Engineer: The surface to be covered is a patch of strands, loops and helix on an AbrB/MazE/SpoVT family DNA-binding domain-containing protein from Streptomyces.

The target sequence is: MRRKHQQRSTAMAAGEVAGVPCMLKWPAQVSRWRAGRLLAGANPLIWKSTFGNQATLPADLRKVGVRSPSLREAVAVNPGCRVVECNSSDGEVLIAVMPSELALVIGALGKV

The starting minibinder, 78 residues long, is: DSLFSDDVKAYYKQNGNEQYYIVEVDANKLSEKDEKLFKRYAKKNMEFQKLVTDGKADVTVKVYKKDGRLKMEISIRQ

Folding the sequences together gives this model.
């Protein structure tokens, strides 16, 4: 008894194709918010910008909070977003996502 | 100090296939650099909404001044 279709779906989701639209701010790299996609199935997490640049997020990234955008952030990231605050050995990482994707992103961060 | 949180307003409404975001700031307290940054962020927000809708929505952005306020209006129609 084998689930060939399930094995294919799992392999396709293993960090290659899943992308969560988000905005990323990672001051150790660039201090501005950038639009892109978070590959939530990857370990460590990978973020791809809309311009094709790719960043591997720190392996020790951990969520420390979820909040609404601040005044300046609401100008940059859509006031309906939630901001996931993360810490790492490479400093703070902020991930802004629409509410419908929040659970997926939190789940990806919690697998460590 | 000096940001006036009550001077920033954000409106969101959804009506079927349409969504509207409006962000307003008091233009009197913004430097010329802040206004340029506001316009840059409006463009970034449009790019983000195109990502969220996988390029299938009609996304438009307007930036304008009215009644002493700088406004960003984002419309998303599917």
């Amino acid at each position: 008894m084998r689930r060939k279709h399930q094995q294919r779906s799992t392999a396709m989701a293993a960090g290659e194709v899943a992308g969560v639209p988000c905005m990323l701010k990672w001051p150790a790299q660039v201090s501005r918010w950038r639009a892109g996609r978070l590959l939530a199935g990857a370990n460590p997490l990978i973020w791809k910008s809309t311009f094709g640049n790719q960043a591997t997020l720190p392996a020790d990234l951990r969520k420390v909070g979820v909040r609404s955008p601040s005044l300046r952030e609401a100008v940059a990231v859509n006031p309906g977003c939630r901001v996931v605050e993360c810490n790492s050995s490479d400093g703070e990482v902020l991930i802004a996502v629409m509410p419908s994707e929040l659970a997926l992103v939190i789940g990806a961060l919690g697998k460590v | 100090d000096s940001l006036f949180s009550d001077d920033v307003k954000a409106y969101y409404k959804q009506n079927g296939n349409e969504q509207y975001y409006i962000v307003e700031v008091d233009a009197n307290k913004l430097s010329e650099k802040d206004e340029k940054l506001f316009k840059r962020y409006a463009k970034k927000n449009m790019e983000f909404q195109k990502l969220v809708t996988d390029g299938k929505a009609d996304v438009t952005v307007k930036v304008y001044k009215k009644d002493g306020r700088l406004k960003m209006e984002i419309s998303i129609r599917q």

How is each candidate judged?

Analyst: Against the baseline, the best design so far. Every verdict on binding comes from assessing the interface in a predicted structure, so structures and outcomes alike are computed, not measured. The first baseline is the starting design, which has no reliable placement on the target.

Engineer: What does N45->I, in the binder's first helix, do?

Analyst: It gives a poorer predicted binder. A polar amide becomes a branched hydrocarbon, but neither version docks convincingly, so contacts cannot explain the loss.

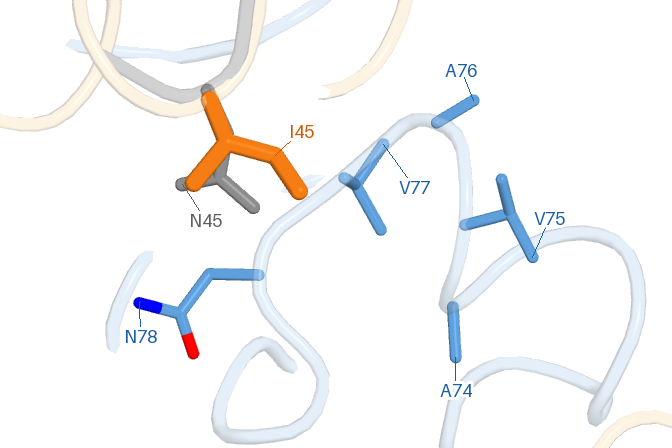
N45->I beside target A74 to N78, with the old side chain gray, the new one orange and target residues blue. Only one of the repeated predictions is pictured each time, with dashes for its possible hydrogen bonds; the description keeps to bonds found in a majority of the models.

Engineer: And F38->L, in the same helix?

Analyst: Predicted binding is about the same. The side chain loses its ring but stays hydrophobic, and the binder's position remains uncertain.

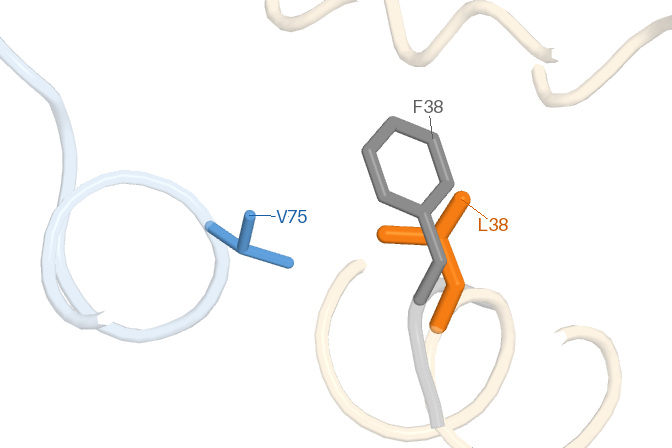
F38->L with target V75.

Engineer: What about D34->L, a turn earlier?

Analyst: This candidate is predicted to bind much like the baseline. Trading a negative charge for a nonpolar group still leaves no dependable interface.

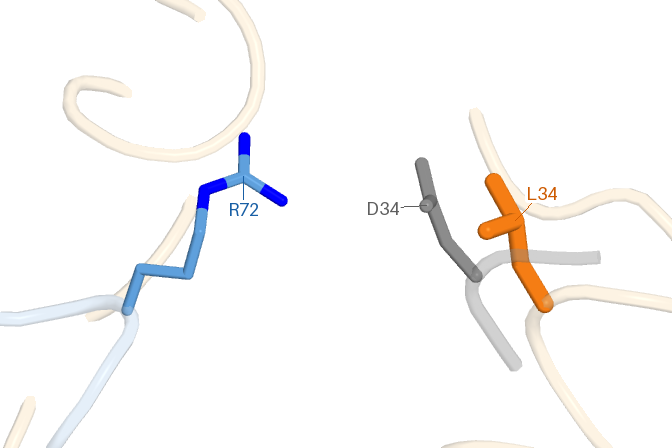
D34->L with target R72.

Engineer: How does Q49->P fare, farther along that helix?

Analyst: It is predicted to bind more weakly. Proline cannot donate a backbone hydrogen bond and may distort the helix, though that is an inference with no trustworthy contacts behind it.

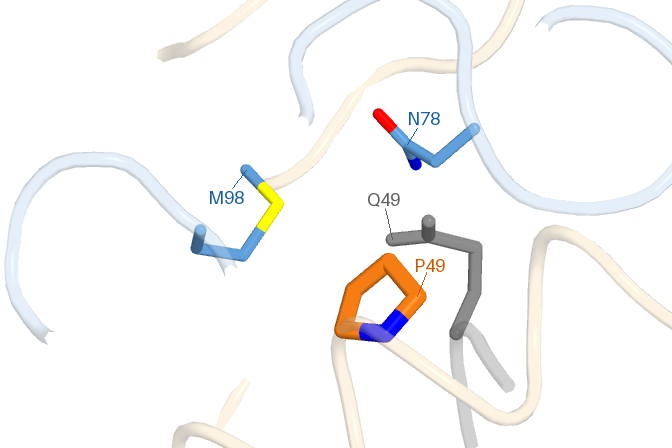
Q49->P with target N78 and M98.

Engineer: Back at binder position 45, what comes of N45->L?

Analyst: Predicted binding is weaker, with docking still unresolved. Leucine suits helices better than isoleucine, yet both lose ground, which suggests that a purely hydrocarbon side chain is unhelpful here.

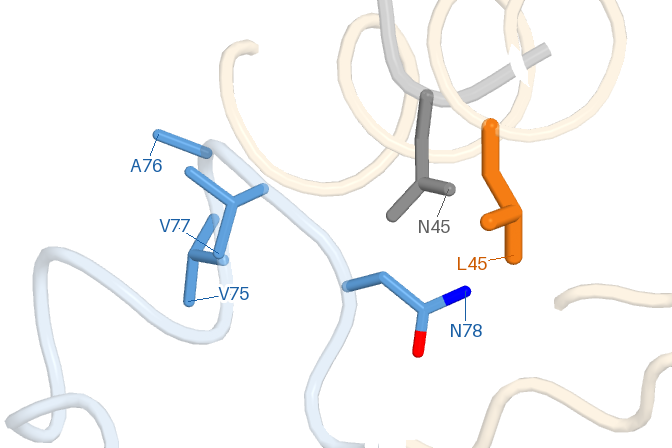
N45->L with target V75, A76, V77 and N78.

Engineer: What follows from F48->Y, also in the first helix?

Analyst: The candidate is a poorer predicted binder. Tyrosine adds a hydroxyl that can be costly to bury, but without a credible placement for either ring, the cause stays open.

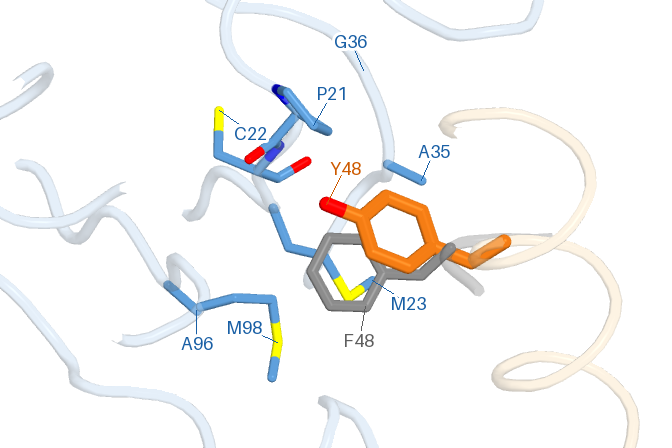
F48->Y with target residues including P21, C22, M23 and M98.

Engineer: And its neighbour, with E47->N?

Analyst: Predicted binding hardly moves. The side chain becomes shorter and neutral, and neither version settles on the target.

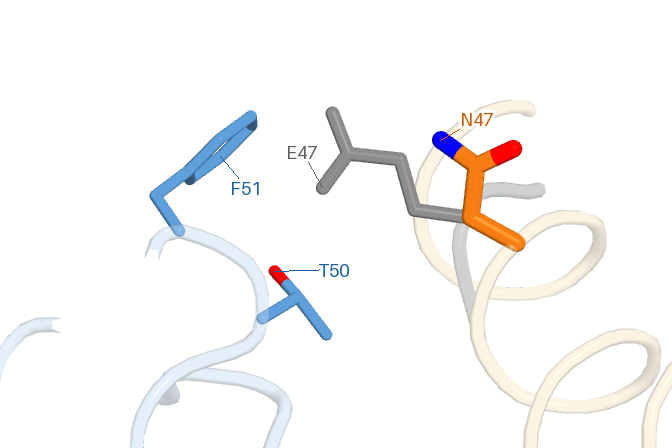
E47->N with target T50 and F51.

Engineer: Y41->W puts a larger ring on that helix. What happens?

Analyst: The design is predicted to bind more weakly. It gains bulk and loses a hydroxyl, but both complexes are too uncertain to show which matters.

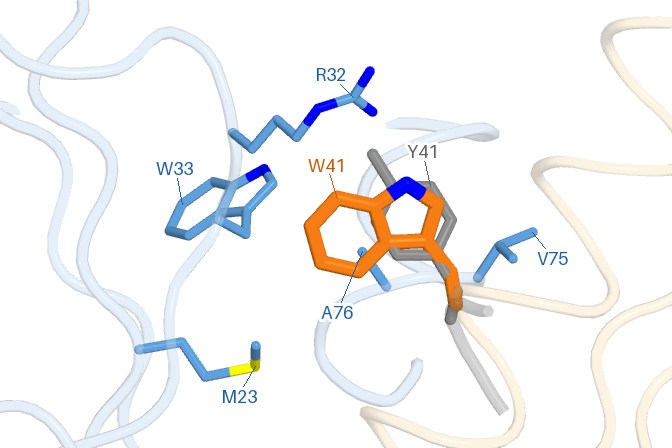
Y41->W with target M23, R32, W33, V75 and A76.

Engineer: Moving to the binder's second strand, what does Y21->F do?

Analyst: Predicted binding is weaker. Only the hydroxyl is removed, and no reliable contact before or after accounts for the result.

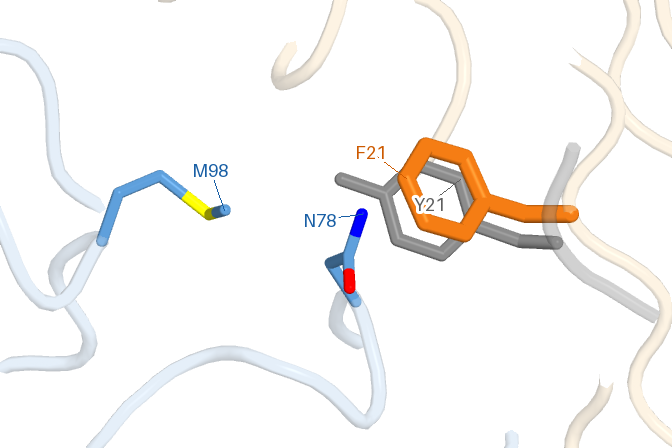
Y21->F with target N78 and M98.

Engineer: And V23->A, on the same strand?

Analyst: It is a comparable predicted binder. Where the valine has no defined partner, the smaller alanine grazes target V75, but that brings no clear advantage.

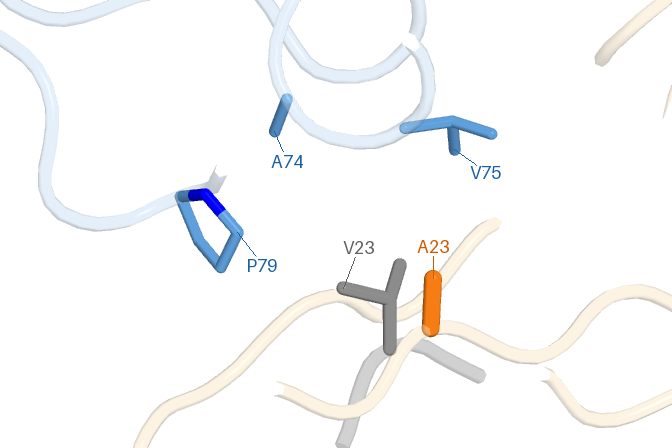
V23->A with target A74, V75 and P79.

Engineer: How about V8->P, in a loop near the binder's beginning?

Analyst: Predicted binding stays level. Proline restricts the backbone, but the docking is doubtful with either residue. The starting design is still the baseline.

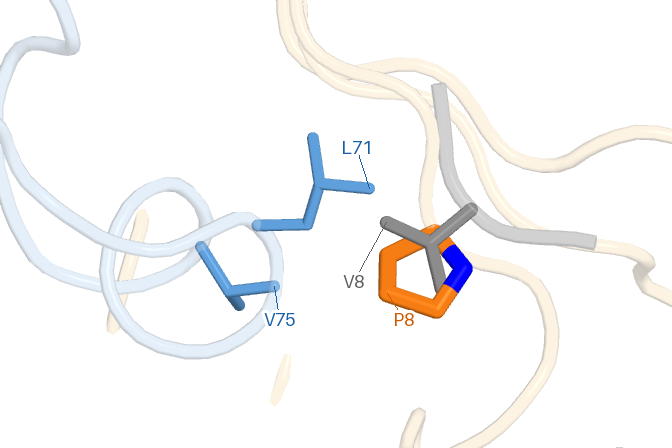
V8->P with target L71 and V75, the old binder laid onto the new pose.

Engineer: K44->E reverses a charge on the first helix. How does it fare?

Analyst: It is predicted to bind far more tightly. With lysine, the binder has no settled position. With glutamate it does: E44 rests against target R34 and hydrogen-bonds to the backbone of target A35, both in a strand. A plausible reading is that the arginine repels lysine, whereas a carboxylate complements its charge and can accept a backbone hydrogen bond. This candidate becomes the baseline.

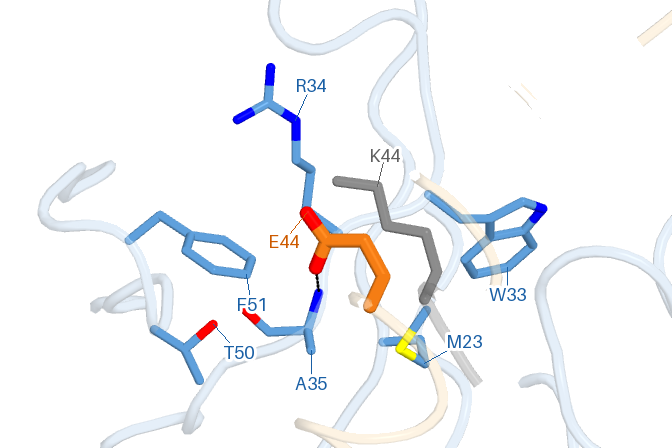
K44->E with target M23, W33, R34, A35, T50 and F51.

Engineer: On that baseline, what does N45->R do next door?

Analyst: It makes a better predicted binder. Asparagine only skims target A76, V77 and N78, while arginine lies against them and hydrogen-bonds to the backbone of target A74. Its length and hydrogen-donating tip probably suit the spot where the target's helix gives way to a loop. Isoleucine and leucine offer neither, although those candidates also lack E44. Elsewhere, binder V8 gains packing against target L71, and binder V23 against target A74. The baseline now carries both K44->E and N45->R.

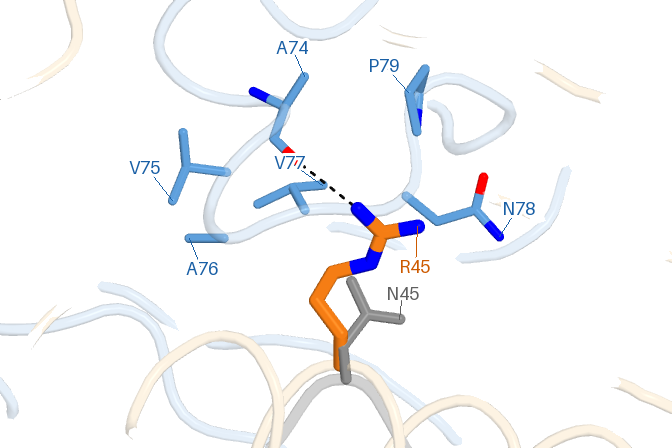
N45->R with target A74 to P79.

Engineer: What does V23->A do to the second strand in this setting?

Analyst: Predicted binding is essentially unchanged. Valine sits snugly against target A74 and V75, and alanine scarcely reaches them, so that packing seems dispensable. The baseline keeps valine.

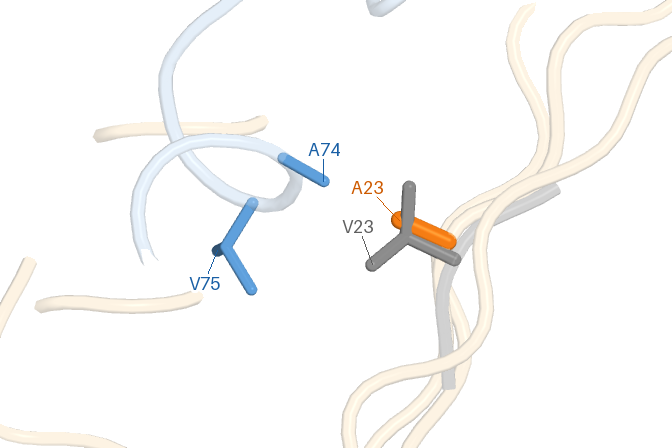
V23->A with target A74 and V75.

Engineer: And the loop change V8->P, on this baseline?

Analyst: It is predicted to bind about as tightly. Valine nestles against target L71 and V75, whereas proline just brushes L71. The lost packing has no evident cost, and the change is not carried forward.

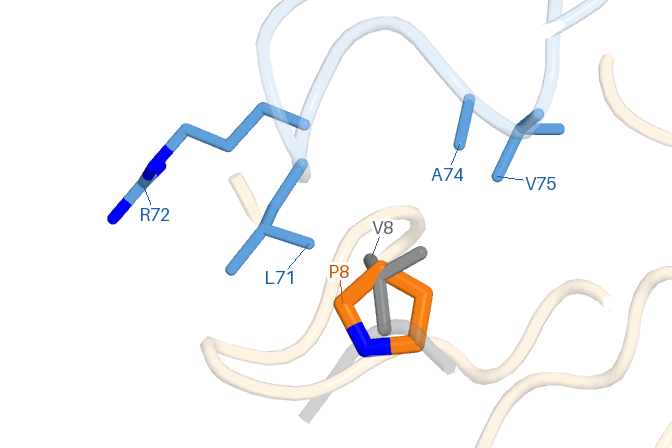
V8->P with target L71, R72, A74 and V75.

Engineer: What about M46->L, in the first helix?

Analyst: Predicted binding is similar. Neither side chain keeps a consistent contact with the target, which probably explains the indifference. Methionine stays.

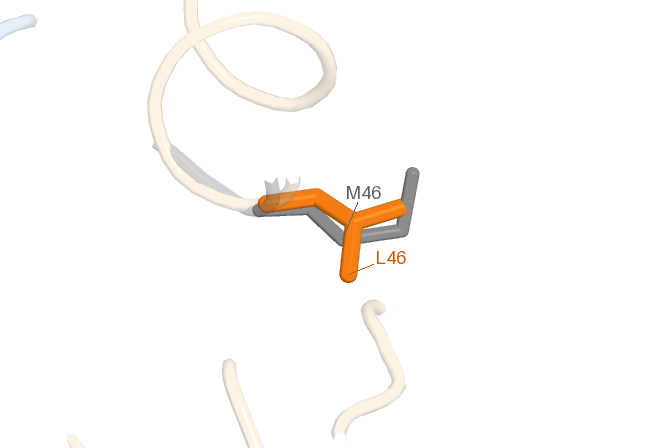
M46->L, with no target residue near enough to draw.

Engineer: How does Y21->D fare on the second strand?

Analyst: It is an equivalent predicted binder, or nearly so. Both the ring and the acid only graze target N78. Binder L51 gains packing against target A35, while binder V23 loses its packing against target A74, and binder R45 against target N78. These shifts may offset each other, and the baseline stands.

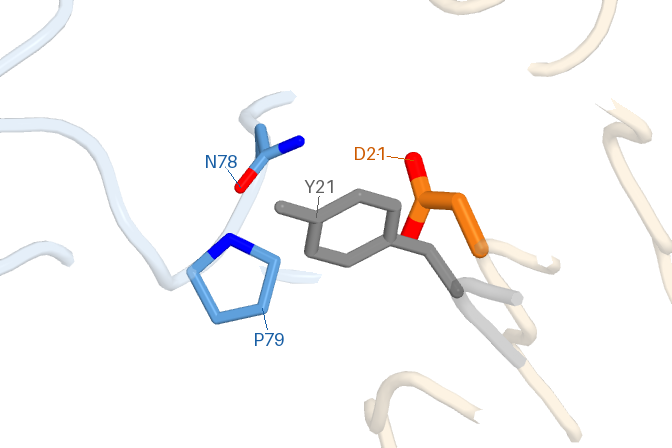
Y21->D with target N78 and P79.

Engineer: Which design is best overall?

Analyst: The one carrying just K44->E and N45->R, whose predicted binding is far stronger than the starting design's.

Its sequence is: DSLFSDDVKAYYKQNGNEQYYIVEVDANKLSEKDEKLFKRYAKERMEFQKLVTDGKADVTVKVYKKDGRLKMEISIRQ

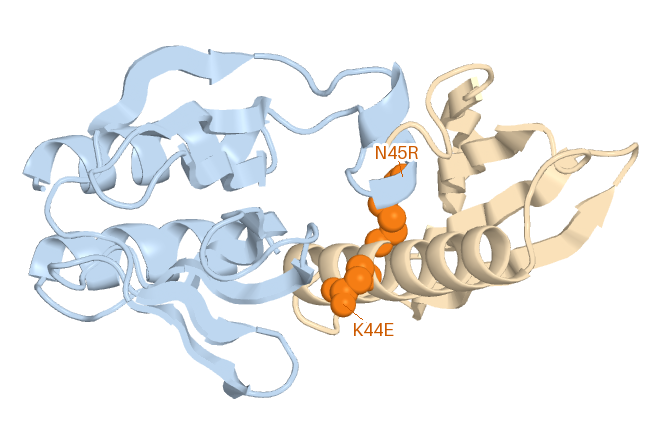
The final complex, with the target pale blue, the binder pale orange and the changed side chains, E44 and R45, as orange spheres.

Engineer: So what does this target want from a binder?

Analyst: The predictions favor a helix with adjacent polar anchors. Binder position 44 favors an acid, which forms a salt bridge with target R34 and a hydrogen bond to the backbone of target A35. Position 45 favors a long hydrogen-bond donor that reaches the backbone of target A74.

Aromatic and aliphatic side chains surround them in the model. Binder F48 covers target P21, C22, M23, C81 and M98, with binder L51 and V52 alongside. Binder Y41 meets target R32, V75 and A76, and binder F4, V8, V23, F38 and M72 also gather around target V75. Binder D1 pairs with target K25. The individual value of these contacts is less certain, and positions 8 and 23 tolerate reduced packing.

The predictions argue against lysine at binder position 44. They also disfavor isoleucine or leucine at 45, proline at 49, tyrosine at 48, tryptophan at 41 and phenylalanine at 21, though those warnings all come from designs whose placement on the target is uncertain.